# Nanobody mutations against an SCO family protein

The target was an SCO family protein from Pseudobdellovibrionaceae.

Target sequence: MCQGHEWRFQMKYLFLLTMILGHVTFAHDKHTDSLKAGTPLGGTSILQLDSSWKNQKGESVKLTDLRGKNRFVVMLYTRCDTACPLIVEDLKGIATEIDSKNADKVEVSIFSLDSLRESPASLLAFSKKRKLPSQWGLLTSDSDAVAELAAALGVRYKRLQNGDFIHSNVIYFLNKNGEVVAQKEGLKTPRTEFLKQVRKNL

Starting nanobody, numbered sequentially along the chain: QVQLQESGGGLVQAGGSLRLSCAASAALSDDYFMGWYRQAPGKERAAAAAAYGDGGTVAADSVKGRFTISRDNAKNTVYLQMNSLKPEDTAVYYCAAFREGASNASYWGQGTQVTVSS

Folding the sequences together gives this model.
Amino acid sequence: MCQGHEWRFQMKYLFLLTMILGHVTFAHDKHTDSLKAGTPLGGTSILQLDSSWKNQKGESVKLTDLRGKNRFVVMLYTRCDTACPLIVEDLKGIATEIDSKNADKVEVSIFSLDSLRESPASLLAFSKKRKLPSQWGLLTSDSDAVAELAAALGVRYKRLQNGDFIHSNVIYFLNKNGEVVAQKEGLKTPRTEFLKQVRKNL
Amino acid sequence: QVQLQESGGGLVQAGGSLRLSCAASAALSDDYFMGWYRQAPGKERAAAAAAYGDGGTVAADSVKGRFTISRDNAKNTVYLQMNSLKPEDTAVYYCAAFREGASNASYWGQGTQVTVSS
Repeated sequence: MCQGHEWRFQMKYLFLLTMILGHVTFAHDKHTDSLKAGTPLGGTSILQLDSSWKNQKGESVKLTDLRGKNRFVVMLYTRCDTACPLIVEDLKGIATEIDSKNADKVEVSIFSLDSLRESPASLLAFSKKRKLPSQWGLLTSDSDAVAELAAALGVRYKRLQNGDFIHSNVIYFLNKNGEVVAQKEGLKTPRTEFLKQVRKNL
Repeated sequence: QVQLQESGGGLVQAGGSLRLSCAASAALSDDYFMGWYRQAPGKERAAAAAAYGDGGTVAADSVKGRFTISRDNAKNTVYLQMNSLKPEDTAVYYCAAFREGASNASYWGQGTQVTVSS
């Protein structure tokens, strides 16, 4: 038995599980402190997660299917009536500016935090209400997939008794390998610096 | 507890202008955003524009170039200058103050009616 092969395999699983479990735990907690975004798992691609999601057309999407395209990613939920509408307008402006100056289109994926209430149909209705481009992906999954993705991105969230969420508001830019290479934290951060970092990584 | 008071609504002809004001009864910390939302008849309330404590702004595409938001932190007031008004801008306009990360506003105004006649 090759010691190096078996040791490296065990270290891969232990390292991945430890980092995922640690950040998943914080993503589910619970404290009433500020919900600023955590640091993304460094060098970790969301393509290492093998969760399955449903898009607004009812199609199954694995995160590994997202390989090969640069991508803006946000996590939100459609019943948020304050910051989420502003984040969506910000995202539309960002995406339009990047697409108008690039031959390669940048994709947009919106992952729902609200696994219990959102469905492909509710995501489609949201897309129509906000007049989102039809090529954008809006995705829902179960609570474990949501927690795992949130931990990998560094999104913190908490579900409240009334069914609303408190969550980080971050626009992520992922490279073609599903790695976070830039992020815009919240509504306070101007687009200019974020777009500079995005263009650097196109 | 903070109260938001809106003023400046009314009836205006298409192509005209209005300026809305929203004054907060006390200073809000820098991590609050103040903004304008509107609800047209038969529609859900939608974001129009918001101003950050650091001077940045965001506006919905439907009003960009026509509506200008500004914030006077010394007066705890946010303004919405609405130019080139259209009948589809007819709505109740609400001021809101919210913390980033919260799903709902901490404070809402009672709303002010804006009616744009053809």

All structures and binding outcomes here were computed, and none was measured experimentally.

## N to S at position 104

Changing N to S at position 104, in CDR3, left predicted affinity essentially unchanged. Both side chains hydrogen-bonded to target D164, so the shorter serine apparently did the same job. The starting design remained the running best.

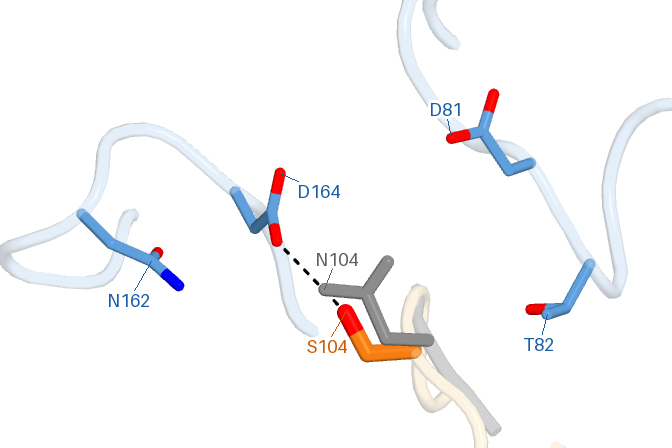
The mutation of N to S at position 104 near target D81 and D164, with the old side chain gray, the new one orange and target residues blue. In every panel, a dashed line is a polar contact in that particular model; a bond that most other predictions lack is treated as absent in the text.

## S to I at position 103

With S to I at CDR3 position 103, predicted affinity fell and the mutation was dropped. The serine had hydrogen-bonded to target Y77 and the backbone of F165, and rested against C80. The new design could not be docked reliably, perhaps because isoleucine is bulkier and has no hydroxyl.

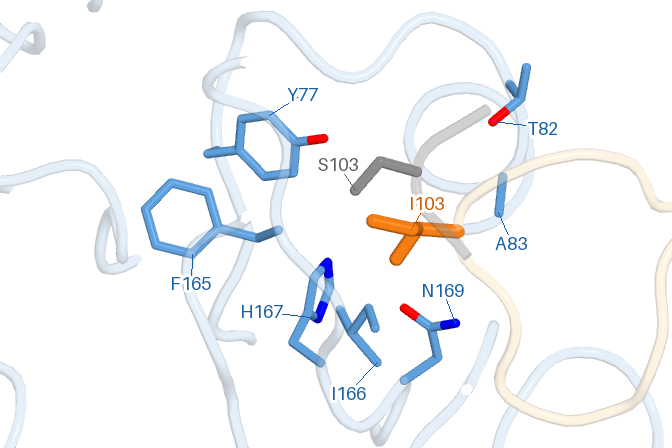
S to I at position 103, with target Y77, F165 and H167.

## G to V at position 56

The design with G to V at position 56, in CDR2, came out ahead in the prediction and became the running best. Glycine had made no lasting contact, whereas valine packed against target K188, probably using the hydrocarbon part of the lysine. Binder W108 also gained contact with target T82.

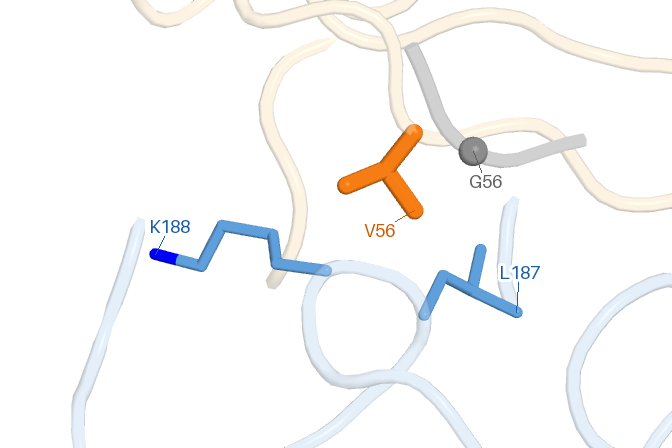
G to V at position 56, beside target L187 and K188.

## F to Y at position 98

Predicted affinity fell sharply with F to Y at CDR3 position 98, and the mutation was discarded. Phenylalanine had lain against target T82, A83 and L86, while the tyrosine design had no dependable binding geometry. This largely nonpolar patch may offer an added hydroxyl neither room nor a partner.

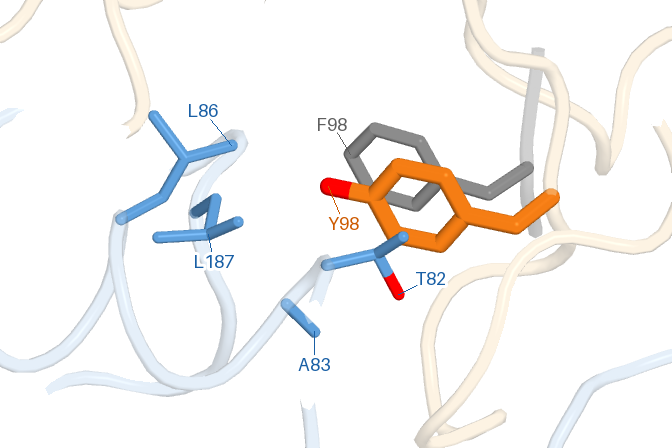
F to Y at position 98, among target T82, A83, L86 and L187.

## E to H at position 100

A mutation of E to H at position 100, also in CDR3, came out far behind in the prediction and was not kept. Glutamate had touched target G186 and K188 and hydrogen-bonded to the backbone of L187. With histidine the placement of the binder was uncertain, possibly because a negative charge beside K188 was lost.

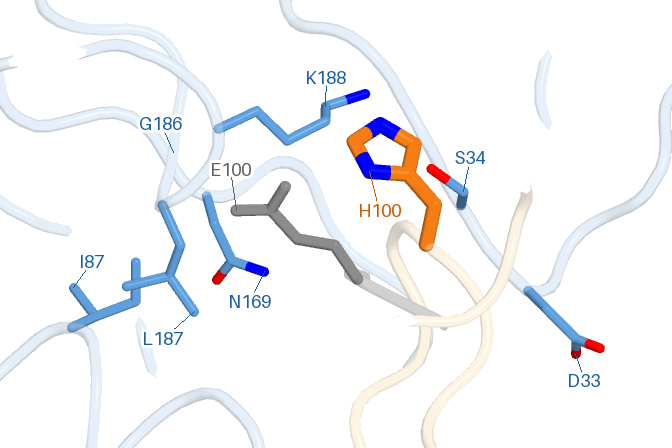
E to H at position 100, with the variant laid onto the earlier pose near target G186, L187 and K188.

## Y to W at position 52

Substituting Y to W at CDR2 position 52 lowered predicted affinity, so tyrosine stayed. Tyrosine had packed against target K188, and tryptophan reached L187 as well. The contacts did not explain the decline, but a larger footprint was evidently not enough.

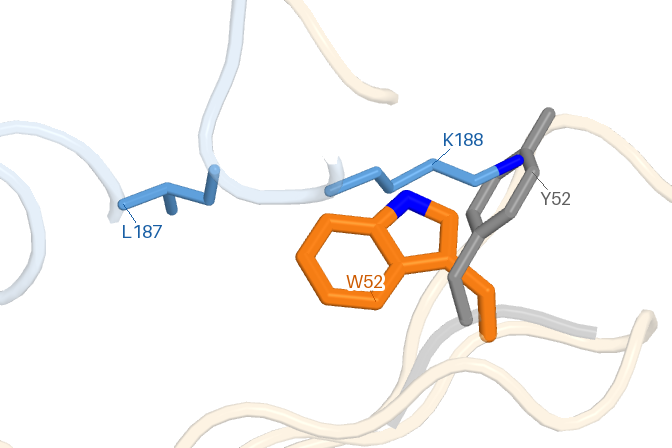
Y to W at position 52, with the old binder laid onto the new pose beside target L187 and K188.

## E to D at position 100

E to D at position 100 came out about level in the prediction, leaving the running best unchanged. Aspartate kept the charge and the hydrogen bond to the target L187 backbone, and added one to the K188 backbone. Binder S103 lost a backbone bond to target F165, which may have offset that gain.

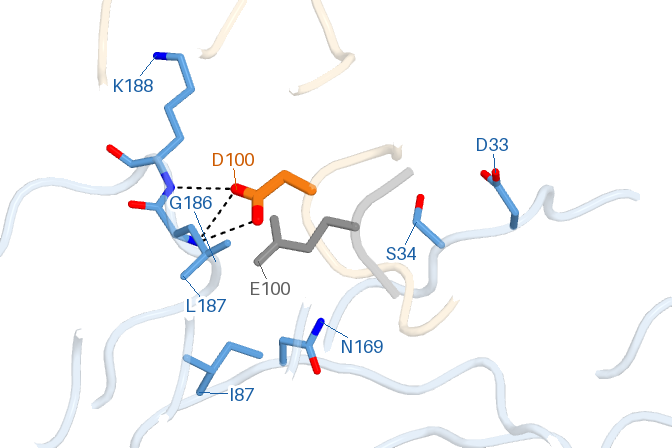
E to D at position 100, near target G186, L187 and K188.

## N to Y at position 104

For N to Y at position 104, predicted affinity fell, and asparagine was retained. Tyrosine gave up the hydrogen bond to target D164 for one to D33, and packed against L160 and D164. Although contacts appeared elsewhere, binder S103 lost its backbone bonds to target D81 and T82, suggesting that the ring shifted the loop.

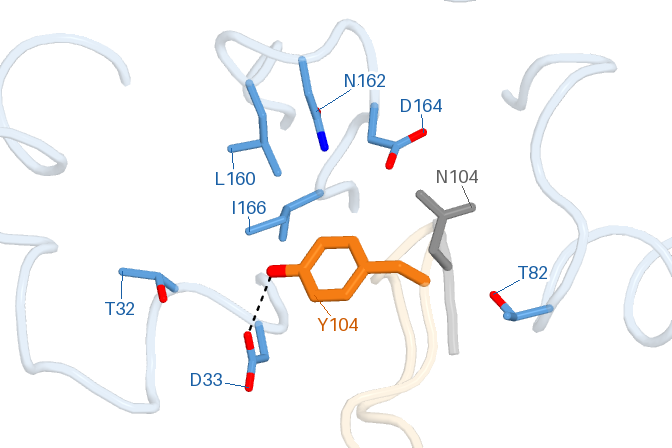
N to Y at position 104, with target D33, L160 and D164.

## S to D at position 103

The design carrying S to D at position 103 came out behind in the prediction and was set aside. Aspartate hydrogen-bonded to target H167, but serine's bonds to Y77 and to the D81 and F165 backbones disappeared. As with isoleucine, the site seemed to prefer a small hydroxyl side chain.

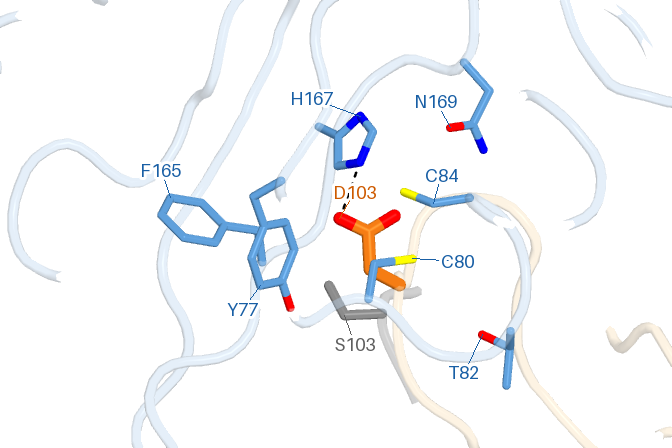
S to D at position 103, among target Y77, C80, F165 and H167.

## E to N at position 100

Predicted affinity dropped with E to N at position 100, which was not carried forward. No trustworthy complex emerged to compare with glutamate's hold on target G186 to K188. Asparagine is about the size of the tolerated aspartate, so charge was the likely requirement, consistent with the histidine result.

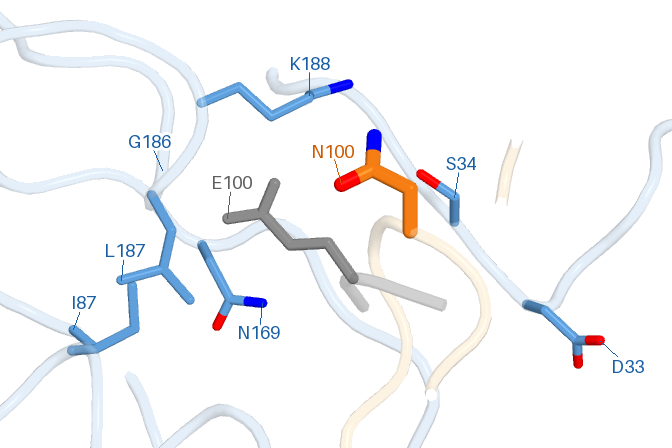
E to N at position 100, with the variant laid onto the earlier pose near target G186, L187 and K188.

## A to Y at position 102

Introducing A to Y at CDR3 position 102 raised predicted affinity, and this design became the running best. Alanine had only grazed the target, whereas tyrosine packed against target D33 and I166 and hydrogen-bonded to the D33 backbone. The ring probably filled unused space, outweighing binder S103's lost bonds to target Y77 and T82.

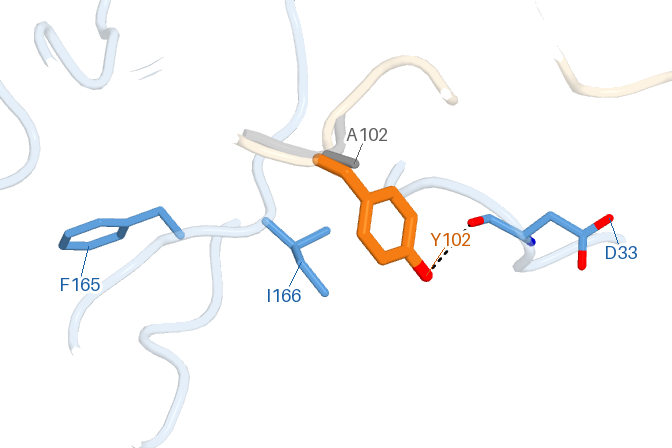
A to Y at position 102, beside target D33, F165 and I166.

## N to D at position 104

N to D at position 104 came out behind the running best in the prediction and was dropped. In place of a hydrogen bond to target D164, it put a negative charge near both D81 and D164. Repulsion was the probable cause.

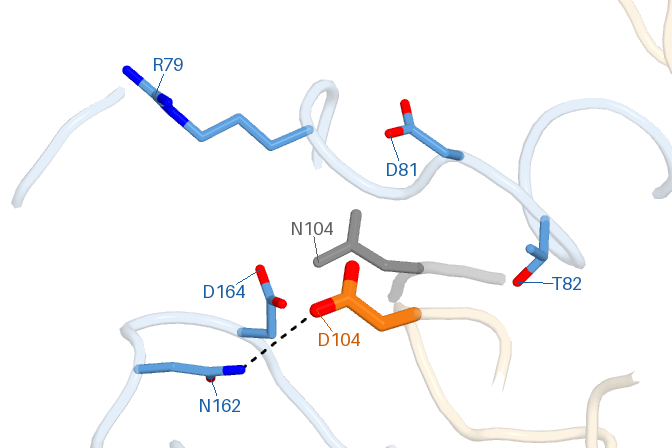
N to D at position 104, near target D81 and D164.

## N to R at position 104

With N to R at position 104, predicted affinity rose, giving a new running best. Where asparagine had hydrogen-bonded only to target D164, arginine formed salt bridges with D81 and D164 and bonded to the R79 backbone. This acidic site appeared to accept small neutral polar residues but to favor positive charge.

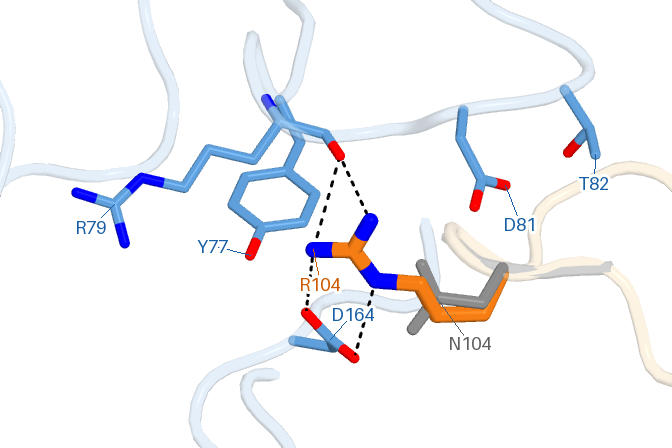
N to R at position 104, with target R79, D81 and D164.

## F to I at position 33

The mutation of F to I at position 33, in CDR1, made little difference to predicted affinity and was not adopted. Phenylalanine had rested on target L187 and K188, while isoleucine made no persistent contact. The ring may have contributed little, or a regained backbone bond from binder S103 to target T82 may have compensated.

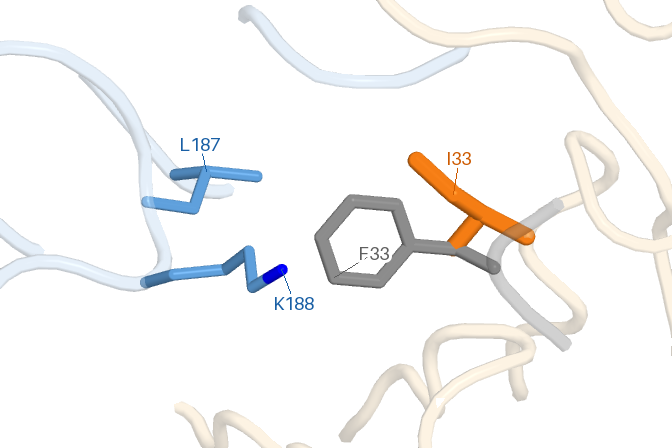
F to I at position 33, beside target L187 and K188.

## G to A at position 101

G to A at CDR3 position 101 came out ahead in the prediction and was kept. Alanine preserved glycine's backbone hydrogen bond to target H167 and added contact with L35. The methyl group plausibly filled a small gap and may also have stiffened the loop.

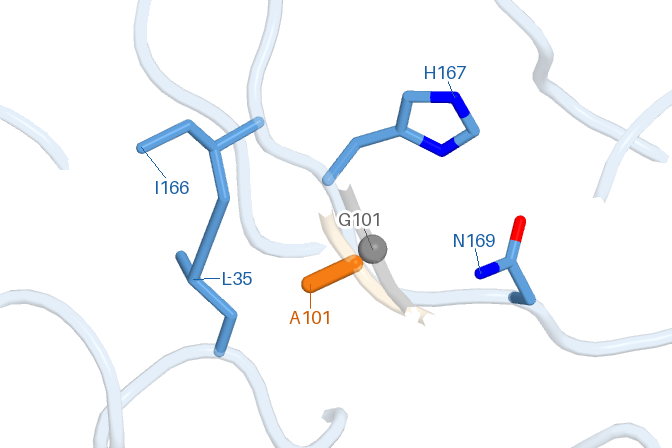
G to A at position 101, near target L35 and H167.

## The final design and the target's preferences

The best design overall combined V56, A101, Y102 and R104. It came out far ahead of the starting design in the prediction, with a confidently modelled interface.

Final sequence: QVQLQESGGGLVQAGGSLRLSCAASAALSDDYFMGWYRQAPGKERAAAAAAYGDGVTVAADSVKGRFTISRDNAKNTVYLQMNSLKPEDTAVYYCAAFREAYSRASYWGQGTQVTVSS

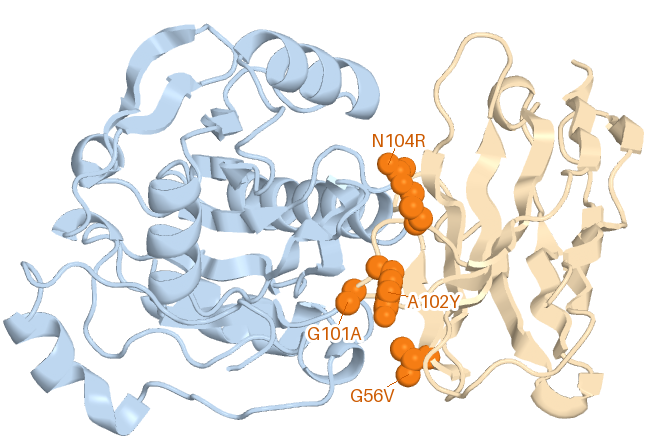
The final complex, with the target pale blue, the binder pale orange and side chains that differ from the start as orange spheres.

The predictions favored an interface led by CDR3. They called for phenylalanine at binder position 98 against target T82, A83 and L187, an acid at 100 beside the target's G186 to K188 loop, and serine at 103 by target Y77 and C80. Predicted gains came from arginine at 104 facing target D81 and D164, and from adding side-chain contact where there had been little: valine at 56 on target K188, alanine at 101 on L35 and tyrosine at 102 on I166. Binder E44, D54 and D61 formed modelled salt bridges with target K129, K188 and R191, respectively, but were never varied.

The predictions argued against a ring hydroxyl at binder position 98, losing the charge at 100, a bulky or acidic residue at 103, tyrosine or aspartate at 104, and tryptophan at 52.